Scientist: A histidine on a target loop sits against the binder's sheet at this site. The target is a hotdog fold thioesterase from an unclassified Actinomyces: MSQALPPGSAGGPCRPVPSGPGAERWEDRERATLMETLGMRVVRRDAHHTVVTMPVDRALQVVGILHGGASAALIETAASVAAREAAPEGLVPVGAELQVSHLRPVSQGTVRAVTQPLHVGRRTTVYEVRVTDVSEHLVARGTLRSLYVPHP

The starting design is an 88-residue minibinder: ETIYKYEGYIEAREGEIRITVSAFQEEDRIELAAIAYDEDGDSIRTGYRERIPLASPEAIHEAAQRKAKDLLKDRGGERIRLRRIPVR

Predicted structure:
Amino acid sequence: MSQALPPGSAGGPCRPVPSGPGAERWEDRERATLMETLGMRVVRRDAHHTVVTMPVDRALQVVGILHGGASAALIETAASVAAREAAPEGLVPVGAELQVSHLRPVSQGTVRAVTQPLHVGRRTTVYEVRVTDVSEHLVARGTLRSLYVPHP
Amino acid sequence: ETIYKYEGYIEAREGEIRITVSAFQEEDRIELAAIAYDEDGDSIRTGYRERIPLASPEAIHEAAQRKAKDLLKDRGGERIRLRRIPVR
């Protein structure tokens, strides 16, 4: 009983970041998160270029097309992964402002989010994220502004 | 997958500029992306991703060098020399 770690949630303590030998990697922490729930997969993890995919069939809205909220979650995830790769030592990014334009419906297959850094600073980042379908048509586009805060 | 990362420095009038370039392999091409930072660690330039054909490691390094030079051409970019650094 006393050895269970509660998961972090809104308003609760942040989960510790991986550090030191033997620590879990960021990839290991992605289980039991929204990323797993929606089937997101990080294909490339880099401050200059992060790529995340998500299957459509886990994230349909009631009329059978990809839910706009799922596209927004994918955009936030991709930008946050990129920002984490760029983070100064001891800091972690937290999202501050997300903007999304939904441009094209998609009803099947996989969508792919790709980041572009617009600003990468000591205290903030802004990433553009473009989401495309398997035919490379633009499905959604957005930006995430993140703030770097001390890791607890 | 990131296959190479590069780093270079140049002294500019307002302080040292550090530039990093990442090279990624897609199925049939290489993509290059660069960020330049001021002395305080804030980005001053971000370049759009550039796609080039699959190439030898030496050709990729030369392309990264050109990208860095062009990104900072108004800041003495011709003096930048990139070295390859570990990919994490």

Colleague: That is target H48, met by binder T20, S22, A33 and I35. All structures and outcomes here are computed predictions, not measurements. Each substitution goes into the best design so far, the template, and carries forward only if it ranks better.

Scientist: Imagine the template with only I35W. How does its affinity compare?

Colleague: Predicted affinity is lower. Binder I35, on strand 3, packs against target H48 and P117, while the tryptophan design has no reliable placement. The large ring may not fit there.

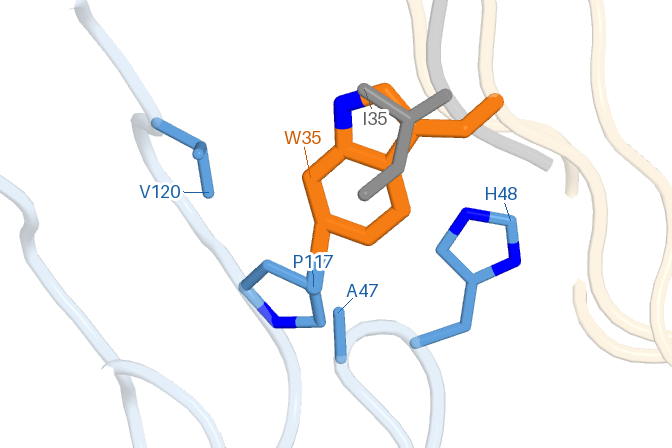
I35W is shown with the old side chain gray, the new one orange, and target A47, H48, P117 and V120 blue. Throughout, dashed lines are the polar contacts of just the one model drawn; the text counts only contacts that most of the models share.

Scientist: What is your estimate for F24I?

Colleague: It preserves binding, by this estimate. Binder F24, on strand 2, rests against target R44, D46 and H49. Isoleucine keeps R44 and H49, which seems sufficient.

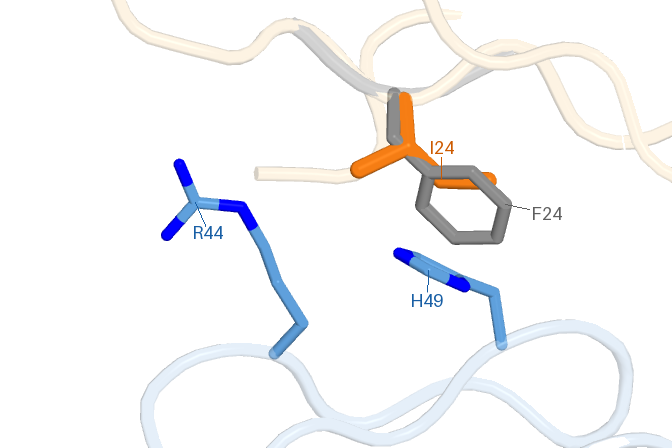
F24I appears with target R44 and H49, the old binder overlaid on the new pose.

Scientist: Is D42S predicted to bind more strongly?

Colleague: No, it is predicted to bind more weakly. Binder D42, in a loop, touches target G121 and hydrogen-bonds to the R122 backbone. Serine leaves the pose uncertain, perhaps because it is too short to make that bond.

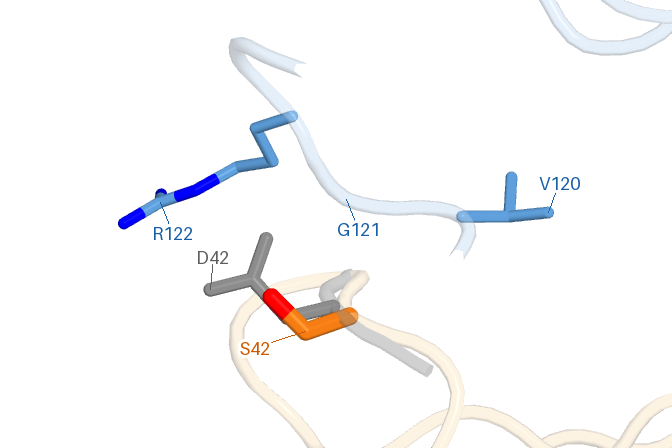
D42S is shown beside target V120, G121 and R122.

Scientist: Is E1L predicted to be the better binder?

Colleague: No, predicted comparable. The binder's terminal glutamate only grazes target V43 and R44, and leucine grazes R44, so little changes.

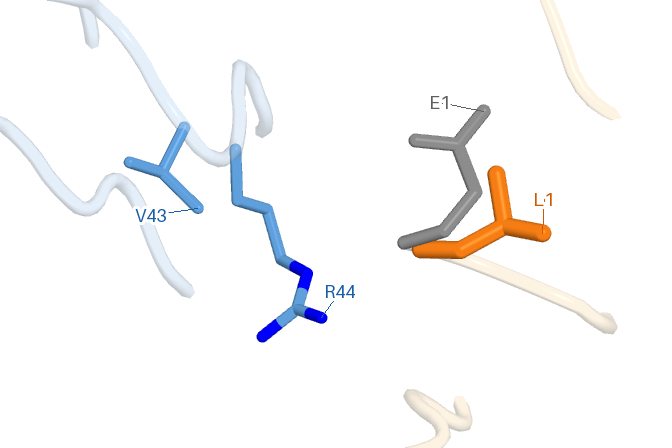
E1L is shown near target V43 and R44.

Scientist: How would you classify the effect of G41Q?

Colleague: Predicted binding decreases. Binder G41 just brushes target V120, G121 and R122, and the new design cannot be placed with confidence. Such faint contacts don't explain it, though the binder loop may need glycine's backbone freedom.

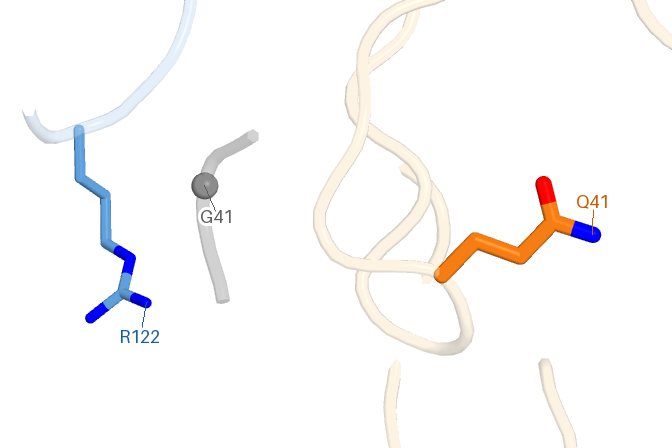
G41Q appears with target R122, the variant overlaid on the earlier pose.

Scientist: With F24Y, does the binder hold on any differently?

Colleague: Not really, in the prediction. Tyrosine still lies against target R44 and H49. Packing with target D46 goes, as does binder S22's hydrogen bond to target H48, at no evident cost.

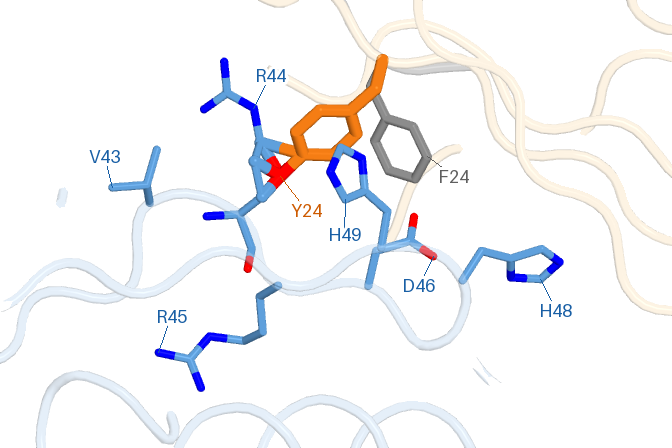
F24Y is shown among target residues including R44, D46, H48 and H49.

Scientist: Suppose only S43V differs from the template. What happens to affinity?

Colleague: It is predicted to be lower. Binder S43, in a loop, packs against target V120, pairs with it backbone to backbone, and adds a side-chain hydrogen bond to that backbone. Valine gives no dependable pose, possibly because it lacks the hydroxyl and is bulkier.

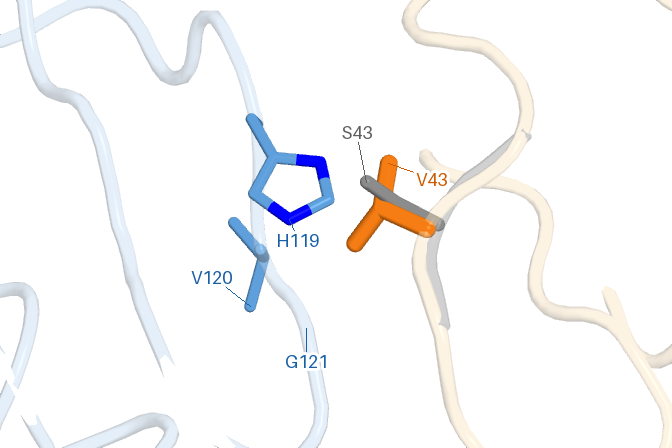
S43V appears with target H119, V120 and G121, the variant overlaid on the earlier pose.

Scientist: Does F24S strengthen, weaken or preserve binding?

Colleague: It preserves it, as modelled. Serine retains only target R44 among phenylalanine's partners, but binder E31 now touches and hydrogen-bonds to target H49, which may compensate.

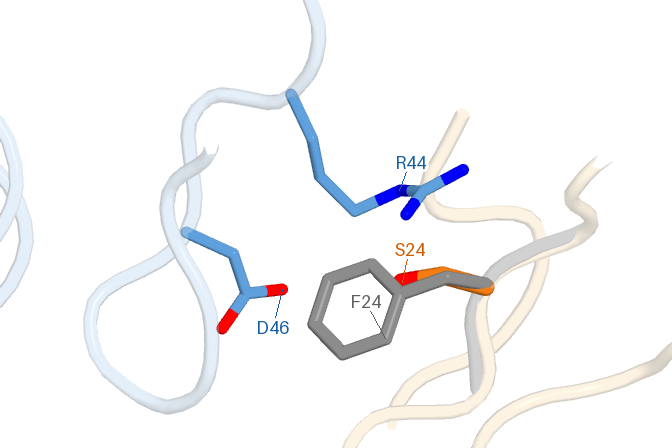
F24S appears with target R44 and D46, the old binder overlaid on the new pose.

Scientist: Is D28E expected to bind more strongly?

Colleague: No, it appears comparable. Neither acid makes a lasting target contact from this binder loop. The starting design is still the template.

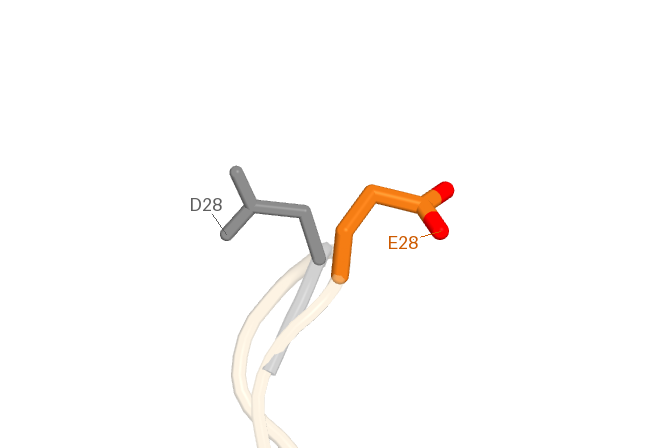
D28E appears with the old binder overlaid on the new pose and no target residue close enough to draw.

Scientist: Is Y48E predicted to make a better binder?

Colleague: Yes, predicted better, and it becomes the template. At this position on binder strand 4, tyrosine and glutamate both merely skim target Q116, so the contacts don't explain the gain.

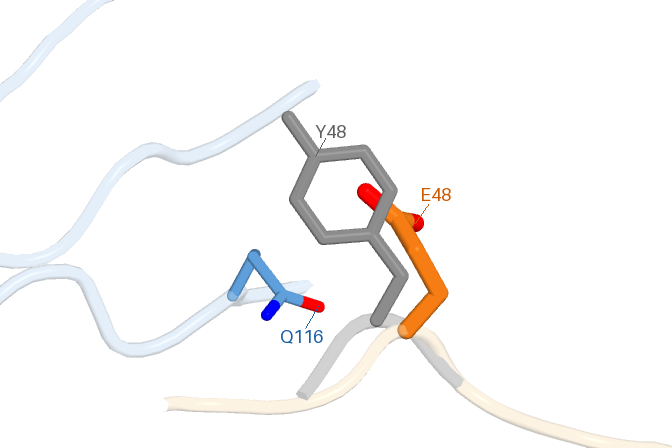
Y48E is shown near target Q116.

Scientist: With T20H, is binding increased, decreased or unchanged?

Colleague: Greatly decreased, in the prediction. Binder T20, on strand 2, hydrogen-bonds to target H48 through both backbone and side chain. Histidine yields no convincing pose, and its ring may disrupt that close pairing.

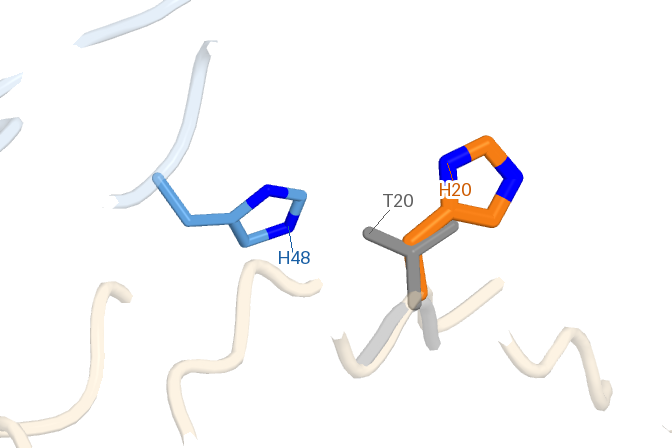
T20H is shown beside target H48.

Scientist: If we swap in I35Y, does the hold change?

Colleague: Yes, the binder is predicted to lose much of its hold. Isoleucine's packing against target H48 and P117 gives way to an uncertain placement. Together with tryptophan, this suggests too little room for large aromatics.

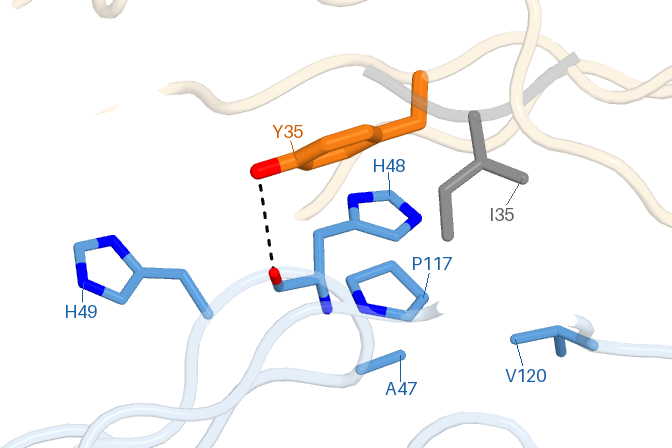
I35Y is shown among target residues including H48, P117 and V120.

Scientist: How would a design differing only by T2N compare?

Colleague: Predicted affinity is roughly unchanged. Binder T2, on strand 1, hydrogen-bonds to target D46, whereas asparagine only brushes target R44. The pose shifts and binder E31 settles against target H49, so the original bond seems dispensable.

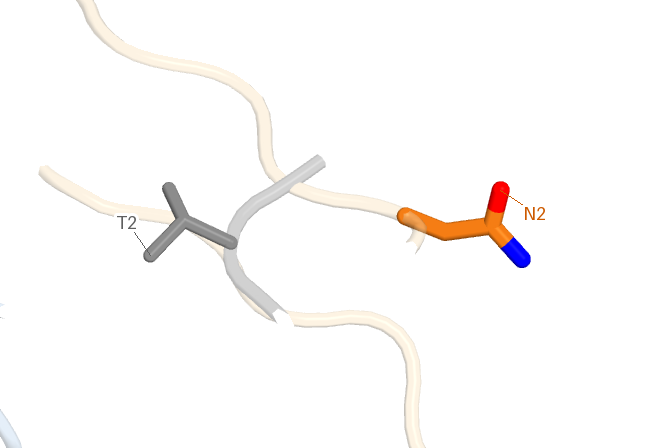
T2N appears with the old binder overlaid on the new pose and no target residue within drawing range.

Scientist: What is your best estimate for E26D?

Colleague: Binding is preserved, by this estimate. Binder E26, in a loop, forms a salt bridge with target R44, while the shorter aspartate keeps no regular contact. Binder E1 and E31 bridge to R44 instead, and binder T2 loses its bond to target D46. These changes may balance out.

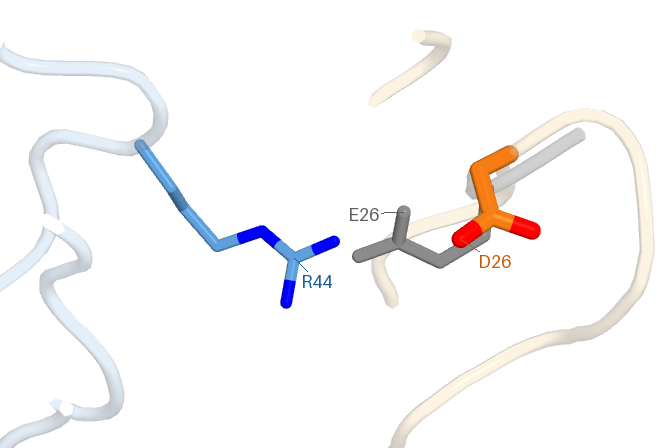
E26D is shown near target R44.

Scientist: Is E26A predicted to bind more strongly?

Colleague: Yes, predicted binding is stronger, and E26A joins Y48E in the template. Alanine gives up the salt bridge and hardly reaches target R44. Again binder E1 and E31 take over, and T2 loses its bond to target D46. Aspartate causes the same exchange without a gain, so perhaps removing the charge eases repulsion among the binder's acids.

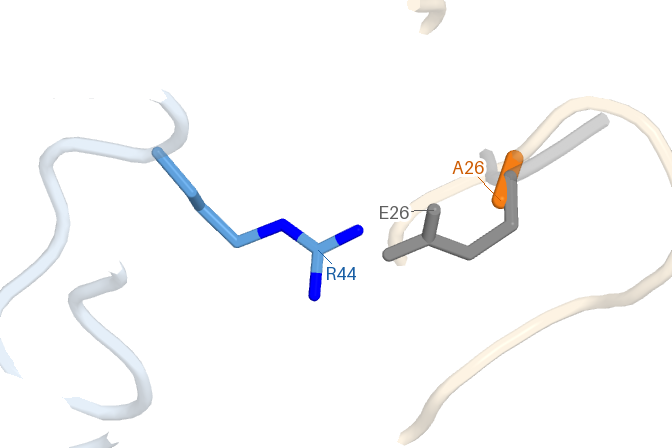
E26A is shown near target R44.

Scientist: Is the R49V design predicted to be better?

Colleague: Yes, predicted far better, and it is the new template. Binder R49, in a loop, packs against target H49 and V114 and hydrogen-bonds to H49 and the T115 backbone. Valine keeps only the H49 packing, so the contacts alone don't explain this. A compact, neutral side chain may cost less to immobilize and strip of water.

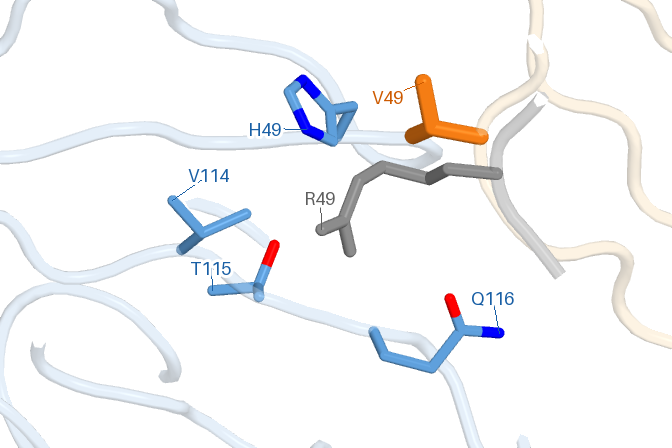
R49V is shown with target H49, V114, T115 and Q116.

Scientist: How would you classify T46L?

Colleague: Predicted binding decreases sharply. Binder T46, on strand 4, rests on target P117 and hydrogen-bonds to its backbone. Leucine touches target P117 and L118 but cannot make that bond, and binder E1 loses its salt bridge to target R44. The added packing apparently cannot replace those polar contacts.

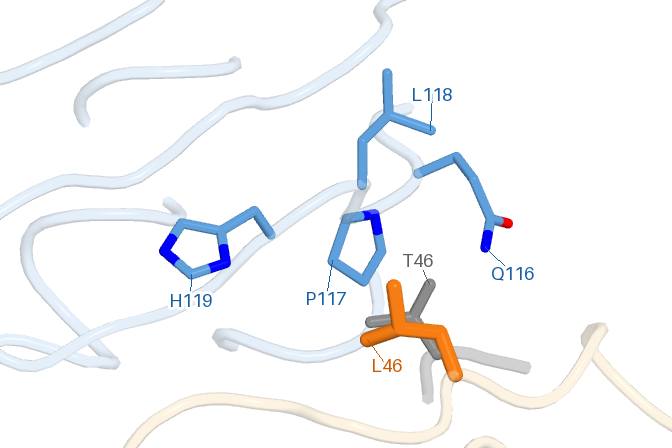
T46L is shown with target Q116, P117, L118 and H119.

Scientist: Which design is best overall?

Colleague: The one carrying Y48E, E26A and R49V, which ranks far above the start and has a confidently predicted interface: ETIYKYEGYIEAREGEIRITVSAFQAEDRIELAAIAYDEDGDSIRTGEVERIPLASPEAIHEAAQRKAKDLLKDRGGERIRLRRIPVR

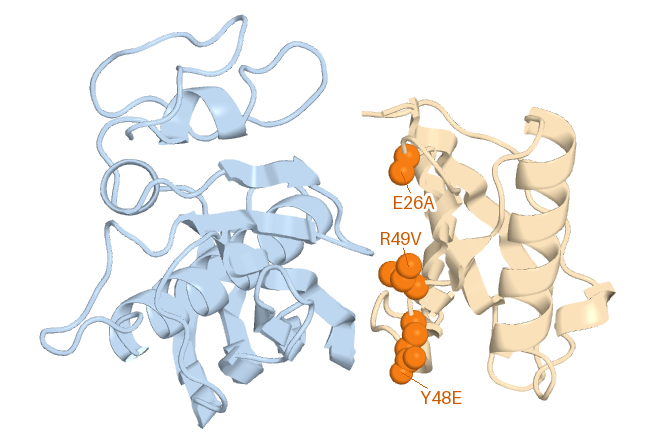
The whole final complex is shown with the target pale blue, the binder pale orange, and side chains that differ from the start as orange spheres.

Scientist: So what does this target want from a binder?

Colleague: The predictions favor modest side chains around target H48 and P117: hydroxyls at binder T20 and T46, and an aliphatic residue at I35. Along target V120 to R122, they favor keeping the binder's loop of G41, D42 and S43, with its hydrogen bonds to the target backbone. Binder K5 and S22 bond to target D46, and binder Y37 lies on target V120, though no substitution tests these.

They also favor valine over arginine at binder 49, glutamate over tyrosine at 48, and alanine over an acid at 26, leaving binder E1 and E31 to pair with target R44. Binder position 24 tolerates varied side chains. They argue against large aromatics at binder 35, histidine at 20, glutamine at 41, serine at 42, and trading the hydroxyl at 43 or 46 for a hydrophobic group.